# Changing a nanobody's interface with a 4'-phosphopantetheinyl transferase

A tyrosine on one helix of the target, a 4'-phosphopantetheinyl transferase family protein from Bacillaceae, lay at the centre of this site, with charged residues and a hydrophobic strand surface nearby. The binder was a nanobody (VHH). Every structure and outcome described here was computed, not measured.

Target: MIYGTGIDIVQHSSVEKMLKKGTFQPFIRKWFSEYELHLIKMASSQIKQFSVLFSIKEAFIKASNGIAKLKDTRKITILKYHDSYEIVGFYKEFLNDKTYSIDISQNDLYTISSICIFYREGSSYD

Starting nanobody: QVQLQESGGGSVQAGGSLTLSCAASGYISEDAVMGWFRQAPGKENEGVAAILLSYGAPTYADSVKGRFTISRDNAKDTVYLRMNSLKPEDTAIYYCASTQYDDDTDELHEYWGQGTQVTVSS

Modelled complex:
């Protein structure tokens, strides 16, 4: 049974403009943990890595049905494992009785992330 | 105050291996990221690998994926960088660093080691 779904599209040109601003560091820390900042810093394309992480967070907020909010974006911690991503940290307990999928599509101009959250077998539907 | 001490640098032939270690003294939060950066002569400082202490989750620069492994000692605030299949372009001074952002105080805590030389000859 589906709990919620979310999709988010990030335009790479918007990220590029943001990364060029001289005071970028204070604003980026509102959205990303130190681990995520290291992922972005070490990536071959910082713009693409930023876009993946940010779009996953936005898609999760939408899929959470009001549990996750924009002000808590940094608290939606994303771990990267080779070719996949996992949501951990503050929302671990919310996700504990659920399963979810993250799908990412990317070209030179855009990154699209979608999240589908499902109830685990035996969870309440009420 | 946190102090970071690197060890394990040295010279090796191409194709060889080295393991660097970084021991932290003082308090390191489980939410901290510890990692390795390197600087070759005439080049900018670049990130090599980092690990989120709370989850043991690593990240790597594309240039070292599959050859380098970062890990932590579960009993101590020590991280290791195992470097295999070394190439001459891996020659650099390797720096250990620790970063942590305190959400309660909005303060960044950043610490750096003194660096250790790694030299890879043909």
């Amino acid at each position: 049974m589906i709990y919620g779904t979310g999709i988010d599209i990030v335009q790479h040109s918007s990220v590029e403009k943001m990364l060029k601003k001289g005071t970028f560091q204070p604003f980026i820390r509102k959205w990303f943990s130190e681990y995520e900042l290291h992922l972005i810093k070490m990536a071959s394309s910082q713009i693409k890595q930023f876009s993946v992480l940010f779009s996953i967070k936005e898609a999760f907020i939408k899929a959470s049905n009001g549990i996750a909010k924009l002000k808590d974006t940094r608290k939606i911690t994303i771990l990267k494992y080779h070719d996949s991503y996992e949501i951990v940290g503050f929302y671990k307990e919310f996700l504990n009785d659920k399963t979810y999928s993250i799908d990412i599509s990317q070209n030179d101009l855009y990154t699209i992330s979608s999240i589908c959250i499902f109830y685990r077998e035996g969870s309440s539907y009420d | 105050q946190v102090q970071l001490q690197e060890s394990g640098g040295g010279s090796v032939q191409a194709g060889g291996s080295l393991t660097l270690s970084c021991a932290a003294s003082g308090y390191i939060s489980e939410d901290a990221v510890m990692g390795w950066f390197r600087q070759a002569p005439g080049k900018e400082n670049e990130g090599v690998a980092a690990i989120l202490l709370s989850y043991g989750a690593p990240t790597y620069a594309d240039s070292v994926k599959g050859r380098f492994t970062i890990s932590r000692d579960n009993a101590k605030d020590t991280v290791y960088l195992r470097m295999n299949s070394l190439k001459p372009e891996d020659t650099a001074i390797y720096y250990c660093a620790s970063t942590q952002y305190d959400d309660d105080t909005d303060e960044l805590h950043e610490y750096w080691g003194q660096g250790t030389q790694v030299t890879v000859s043909s």

Residues are numbered sequentially along each chain, not by an antibody scheme. Initially, the nanobody's CDR1 and CDR2 surrounded the target's Tyr35 and His38, CDR2 also reached its strand residues Leu79 and Val88, and CDR3 faced its Arg29, Glu34 and Arg74. Each trial changed the best design so far and was compared with it.

## Trial 1: S29I/D103E/T105E/E110D

Asp103 in CDR3 formed a salt bridge with the target's Arg74, while the binder's Ser29, Thr105 and Glu110 made no lasting contact. The set was predicted to be severely damaging, leaving no reliable binding pose. Glutamate keeps aspartate's charge but reaches farther, which may have strained the bridge.

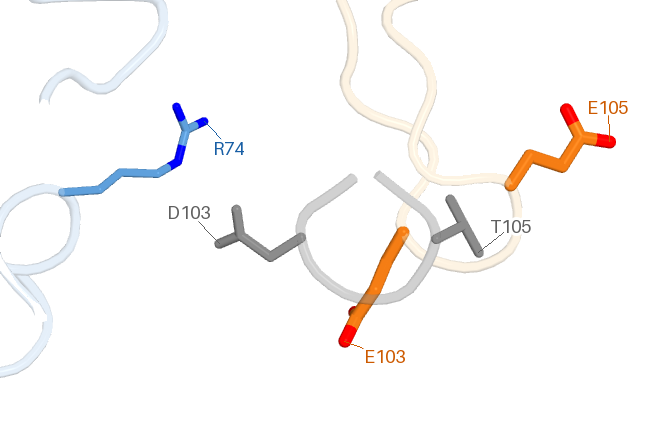
D103E/T105E are overlaid on the earlier pose near Arg74, with old side chains gray, new ones orange and target residues blue. Here and below, any dashes link polar atoms that lie close in one sampled model; the text follows the consensus of the predictions, so the two can differ.

## Trial 2: V33A/L52V/T59G/Y101P

The binder's Val33, Leu52 and Thr59 covered the target helix at Glu34, Tyr35 and His38, and its Tyr101 lay against the target's Arg29, Glu34 and Arg74. Replacing them was predicted to do major damage, and the complex became uncertain. All the replacements were smaller, probably removing too much contact surface.

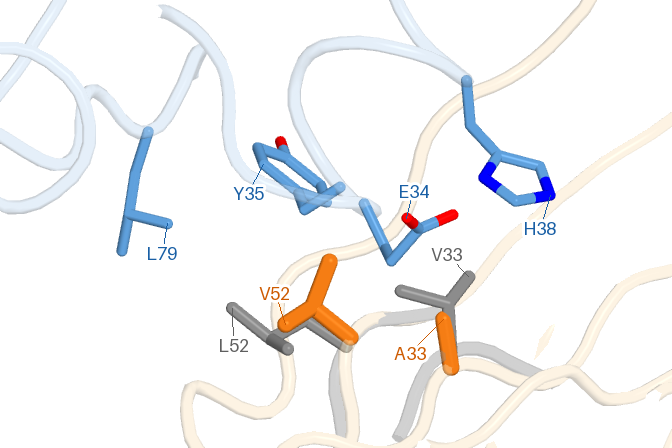
V33A/L52V are overlaid on the earlier pose beside the target's Glu34, Tyr35, His38 and Leu79.

## Trial 3: V33F/A57F/Y101R/L108V

Besides Val33 and Tyr101, this trial changed Ala57, which touched the target's Tyr35 and Leu79, and Leu108, which touched its Arg29. The prediction was strongly damaging, with no dependable placement. The phenylalanines may have crowded the helix, and the new arginine may have been repelled by the target's arginines.

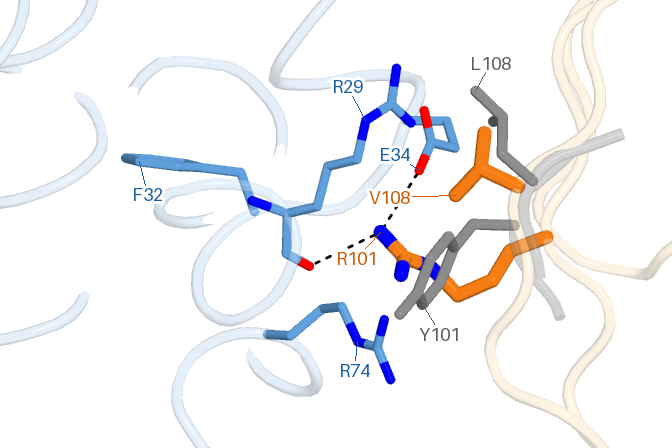
Y101R/L108V appear with the target's Arg29, Phe32, Glu34 and Arg74.

## Trial 4: T99N/L108D

In CDR3, Thr99 grazed the target's Glu34 and His38, and Leu108 rested against its Arg29. This pair was predicted to be highly damaging, and no clear pose emerged. Although aspartate can pair with arginine, here it may have sacrificed nonpolar contact while adding negative charge near the target's Glu34.

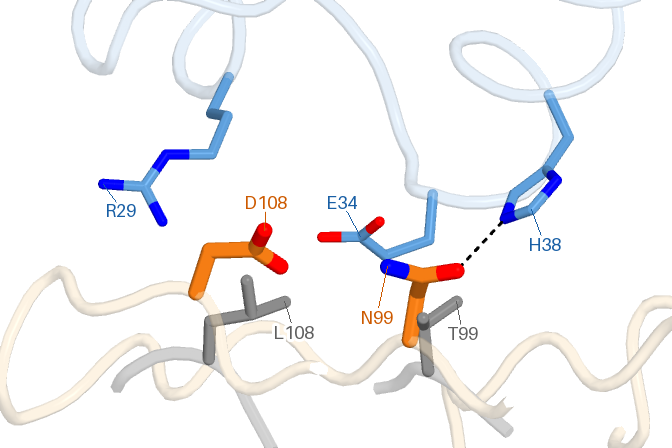
L108D/T99N are shown near the target's Arg29, Glu34 and His38.

## Trial 5: A50G/P58T/Y101F/L108I

In CDR2, Ala50 touched the target's His38 and Pro58 brushed its Tyr35, while Tyr101 and Leu108 shared its Arg29. These mostly conservative changes were predicted to be very damaging, leaving the binder's position unresolved. Introducing glycine and removing proline may have loosened CDR2.

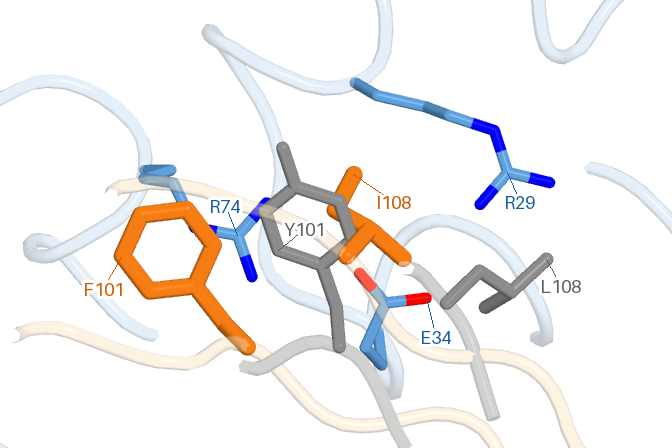
Y101F/L108I are drawn with the target's Arg29, Glu34 and Arg74.

## Trial 6: A57Q/T99R

Ala57 sat against the target's Tyr35 and Leu79, and Thr99 lightly met its Glu34 and His38. The longer replacements were predicted to be tolerated, with no clear gain, and were not kept.

Gln57 retained alanine's contacts, reached the target's Tyr81 and hydrogen-bonded to its Lys80 backbone. Arg99 leaned on the target's His38, and the binder's Phe37 met the target's Lys41. The contacts do not explain why these additions brought no benefit.

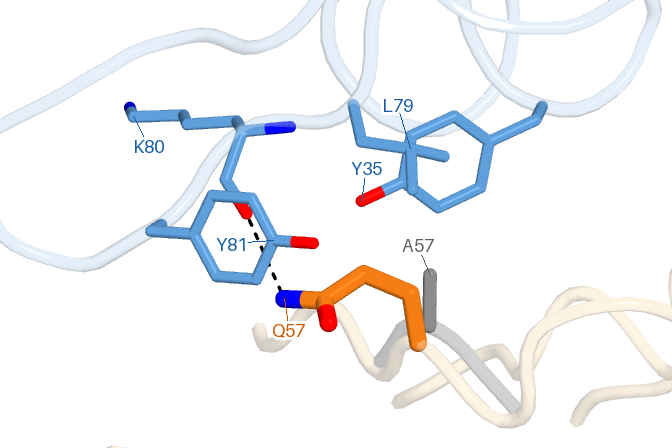
A57Q is shown among the target's Tyr35, Leu79, Lys80 and Tyr81.

## Trial 7: V33R/T99G

Val33 in CDR1 nestled against the target's Glu34, Tyr35 and His38, with Thr99 at the edge of that patch. Heavy damage was predicted, and no trustworthy pose remained. Arginine may have been too long and polar for valine's place, and glycine may have made CDR3 more flexible.

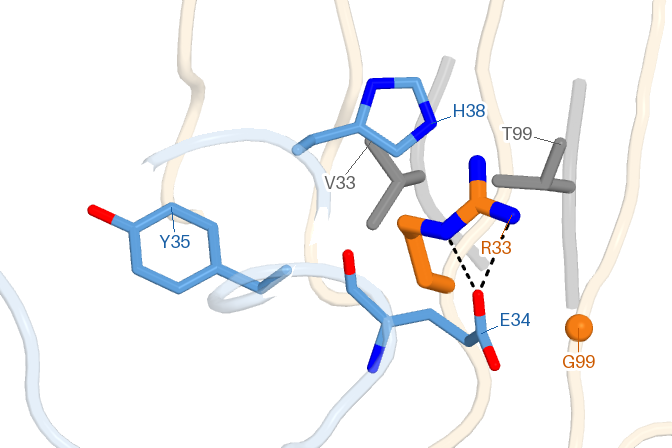
V33R/T99G face the target's Glu34, Tyr35 and His38.

## Trial 8: P58T/H109K

Pro58 only skimmed the target's Tyr35, and His109 in CDR3 had no persistent partner. The pair was predicted to be severely damaging, with no convincing complex. Direct contacts cannot account for this, though loop shape might.

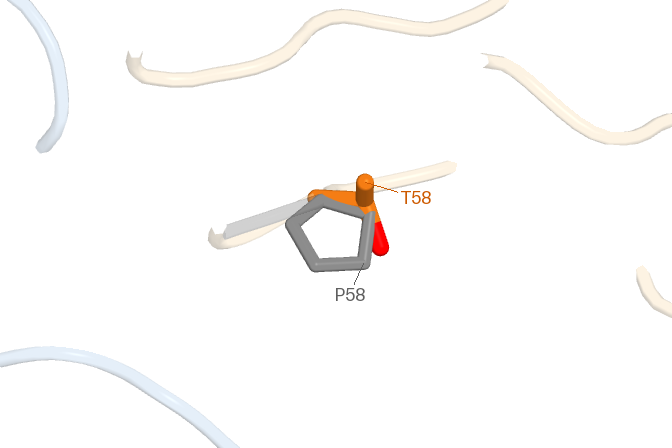
P58T is shown with no target residue close enough to draw.

## Trial 9: L52I/P58T/D103E/H109K

The previous pair was joined by changes at Leu52, which touched the target's Tyr35, and Asp103, the partner of its Arg74. This too was predicted to be strongly damaging, and the pose stayed uncertain. Because P58T/H109K had the same effect alone, little could be learned about the additions.

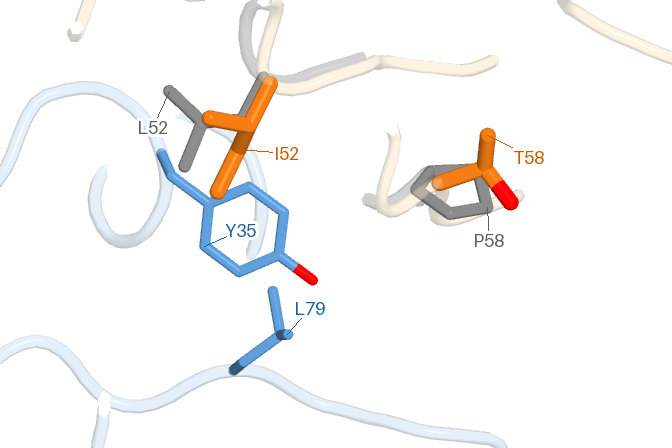
L52I/P58T appear beside the target's Tyr35 and Leu79.

## Trial 10: A50P/Y55W/P58N/T99I

Tyr55 in CDR2 lay on the target's Leu79 and Val88 and hydrogen-bonded to its Gly89 backbone. The binder's Ala50, Pro58 and Thr99 bordered the target helix. The set was predicted to be highly damaging and could not be placed reliably. Tryptophan lacks tyrosine's hydroxyl, and proline may have distorted the base of CDR2.

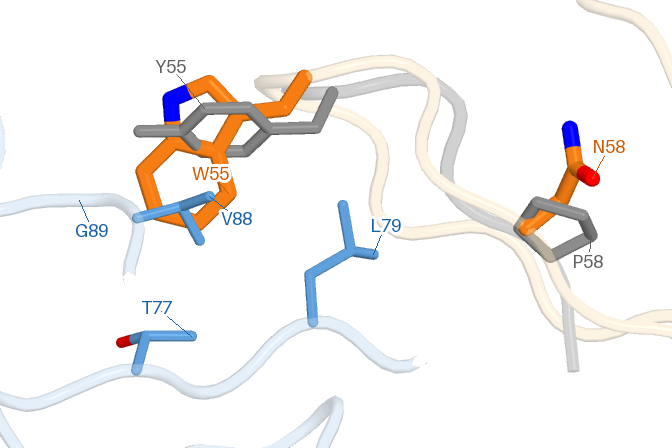
Y55W/P58N are drawn with the target's Thr77, Leu79, Val88 and Gly89.

## Trial 11: V33Y/L52F/Y101S/L108F

Val33 and Leu52 flanked the target's Tyr35, while Tyr101 and Leu108 met its Arg29. Substantial damage was predicted, again without a credible pose. Rings may not have fitted around the target's tyrosine, and serine offered little of Tyr101's surface.

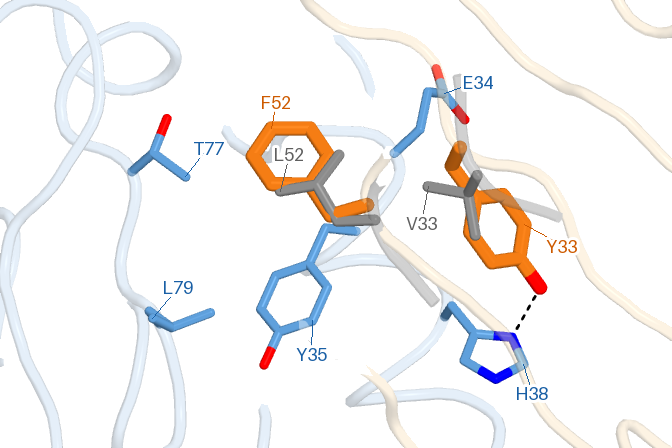
V33Y/L52F are shown near the target's Glu34, Tyr35, His38 and Leu79.

## Trial 12: A57V/P58A/T99S/Q100E

Ala57 touched the target's Tyr35 and Leu79. Pro58 grazed its Tyr35, Thr99 its Glu34 and His38, and Gln100 its Glu34. Together the changes were predicted to be strongly advantageous, and all were carried forward.

Ser99 now sat against the target's Glu34 and hydrogen-bonded to it, while the binder's Tyr101 lost that contact. Val57 exchanged alanine's partners for the target's Tyr81, and Ala58 and Glu100 stayed peripheral. A small hydroxyl donor suits a carboxylate, and valine suits an aromatic face, so either may have helped, but neither was tested alone.

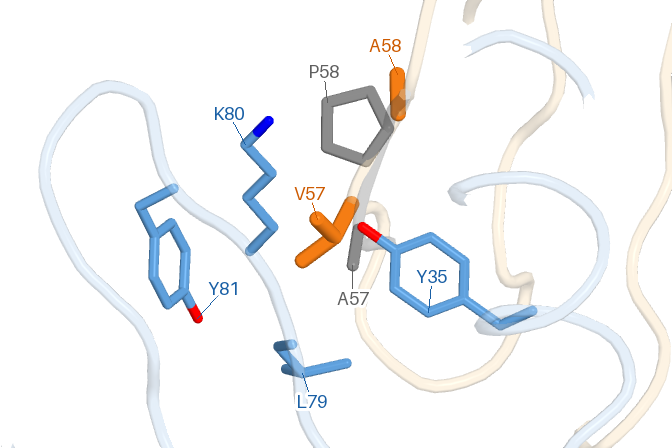
A57V/P58A appear with the target's Tyr35, Leu79, Lys80 and Tyr81.

## Trial 13: A50I/T59S

Ala50 reached only the target's His38, and Thr59 by now rested on its Leu39. This pair was predicted to be advantageous and joined the best design so far.

Ile50 spread across the target's Tyr35, His38, Leu39 and Met42, while Ser59 made only glancing contacts. The framework's Asp62 gained a hydrogen bond to the target's Ser44, and the binder's Val33 lost touch with the target's His38. Isoleucine probably covered a largely hydrophobic helix face that alanine had left exposed, with serine perhaps making room.

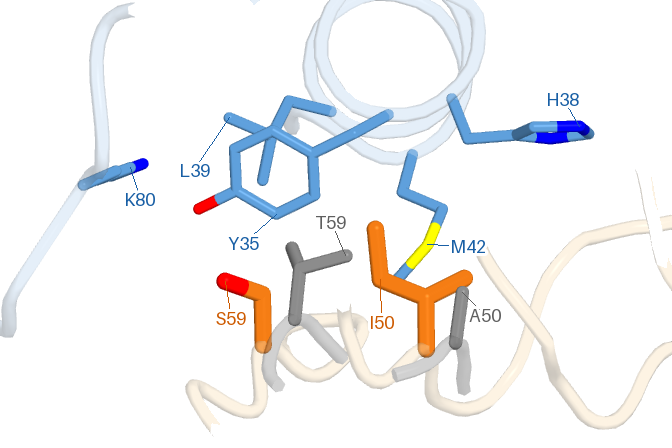
A50I/T59S are shown against the target's Tyr35, His38, Leu39, Met42 and Lys80.

## Trial 14: S59T/S99G/Y101F/L108Y

Ser59 skirted the target helix, and Ser99 hydrogen-bonded to the target's Glu34. Tyr101 now touched the target's Arg74, and Leu108 its Glu34. The combination was predicted to be very damaging.

Phe101 and Tyr108 both met the target's Arg29 and Glu34, but Gly99 made no lasting contact. Thr59 took over the target's Leu39 from Ile50, and Asp62 lost its hydrogen bond. These losses apparently outweighed the added aromatic contact.

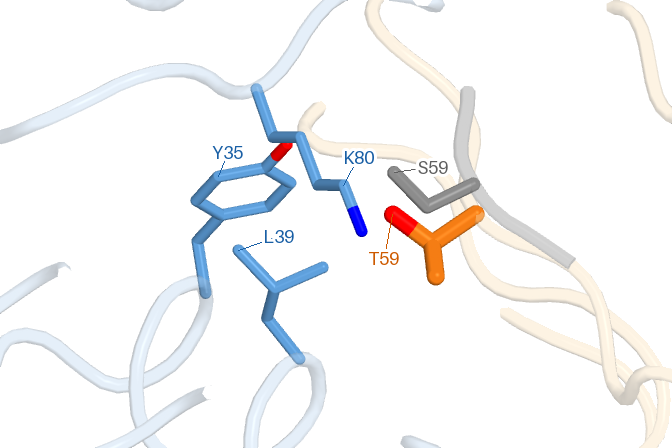
S59T is drawn beside the target's Tyr35, Leu39 and Lys80.

## Trial 15: I50M/S99Y

Ile50 covered the target helix from Tyr35 to Met42, and Ser99 bonded to the target's Glu34. Exchanging both was predicted to cause severe damage.

Met50 kept isoleucine's partners, while Tyr99 lay against the target's Glu34 and His38 without the hydrogen bond. That missing bond is a plausible cause, although flexible methionine may also have fitted less snugly.

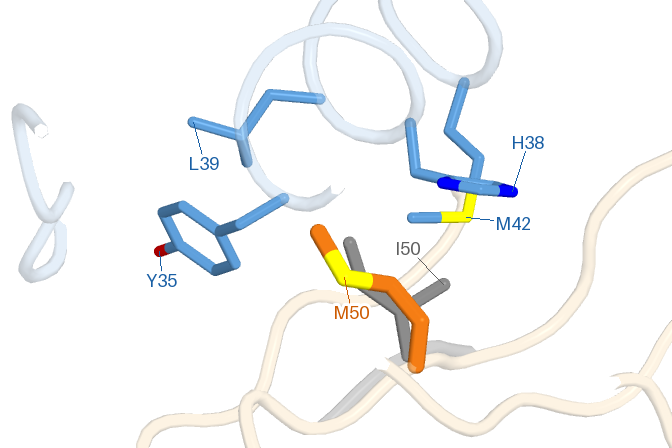
I50M is shown with the target's Tyr35, His38, Leu39 and Met42.

## Trial 16: I50A/D103E

Ile50 spanned the helix face, and Asp103 paired with the target's Arg74 while touching its Lys75. The predicted effect was strongly damaging.

Ala50 reached only the target's His38, and Glu103 kept the salt bridge but not the Lys75 contact. The binder's Val33 and Ser99 picked up the target's His38, and Val57 its Tyr35, while Ser99 and Leu108 lost packing against its Glu34. These shifts apparently could not replace the lost hydrophobic cover, though the longer acid may share responsibility.

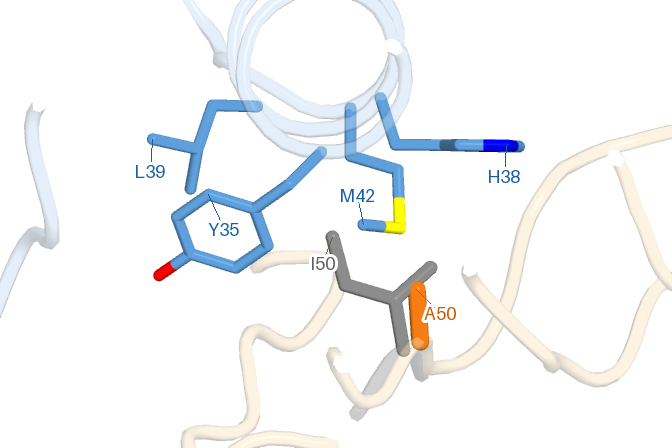
I50A faces the target's Tyr35, His38, Leu39 and Met42.

## Trial 17: I50A/A58T/S59T/E110D

Ile50 lay on the target helix with Ser59 at its margin. Ala58 had no stable contact, and Glu110 sat near the target's like-charged Glu34. The set was predicted to be highly damaging, leaving the pose in doubt. Undoing A50I/T59S probably contributed, and every variant with threonine at binder position 58 had lacked a reliable pose, although that change was never isolated.

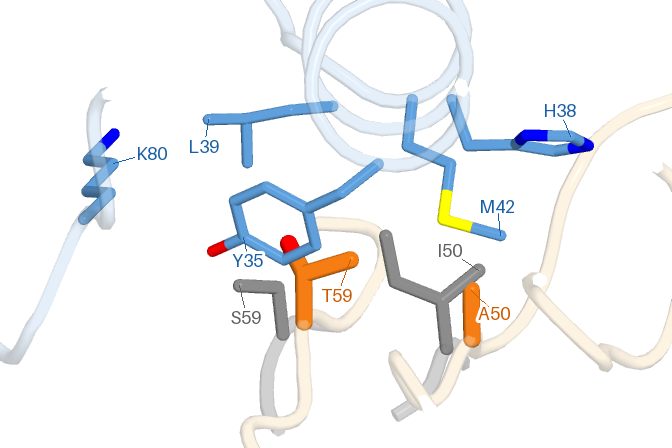
I50A/S59T appear near the target's Tyr35, His38, Leu39, Met42 and Lys80.

## Trial 18: S99R/D103Q

Ser99 hydrogen-bonded to the target's Glu34, and Asp103 engaged its Arg74 and Lys75. Major damage was predicted for this pair.

Arg99 formed a salt bridge with the target's Glu34 and reached its Phe24, while neutral Gln103 merely touched its Arg74. Tyr101 regained the target's Arg29 and Glu34, but Ile50 lost its Leu39. Since Arg99 had been tolerated in trial 6, removing the negative charge at position 103 may have mattered more, although the background differed.

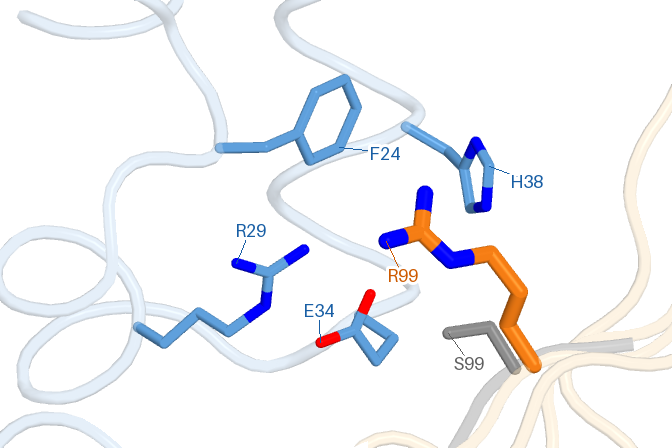
S99R is drawn with the target's Phe24, Arg29, Glu34 and His38.

## The resulting design

The best design overall came from trial 13 and carried A50I/A57V/P58A/T59S/T99S/Q100E. It was predicted to be strongly advantageous relative to the start, with a confidently modelled interface.

Final nanobody: QVQLQESGGGSVQAGGSLTLSCAASGYISEDAVMGWFRQAPGKENEGVAIILLSYGVASYADSVKGRFTISRDNAKDTVYLRMNSLKPEDTAIYYCASSEYDDDTDELHEYWGQGTQVTVSS

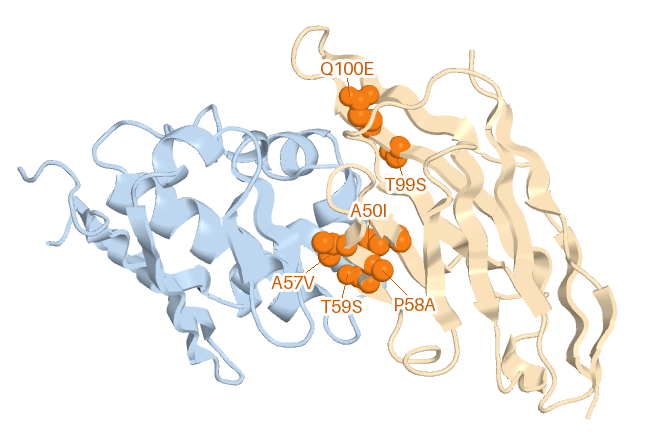
The whole final complex shows the target in pale blue, the binder in pale orange and side chains that differ from the start as orange spheres.

## What the target wants from a binder

Changes always came in groups, so individual preferences are inferences. On the target's Tyr35, His38, Leu39 and Met42, the predictions favored a branched hydrophobic residue, Ile50, with small Ser59 beside it. The binder's Val33 and Leu52 completed the cover of Tyr35. Along the target's strands and loops, the favored design placed Tyr55 at Leu79, Val88 and the Gly89 backbone, Val57 at Tyr81, and Asp62 at Ser44.

In CDR3, the predictions favored a small hydrogen-bond donor, Ser99, for the target's Glu34, and a short acid, Asp103, for its Arg74 and Lys75, with Tyr101 and Leu108 alongside. The binder's Glu110 remained near the target's Glu34, a possible repulsion left unresolved.

The predictions disfavored combinations that resized Val33, replaced Leu52, Tyr55 or Tyr101, shrank Ile50, put threonine at position 58, or lengthened or neutralized Asp103. Extra contacts alone did not bring better predicted binding.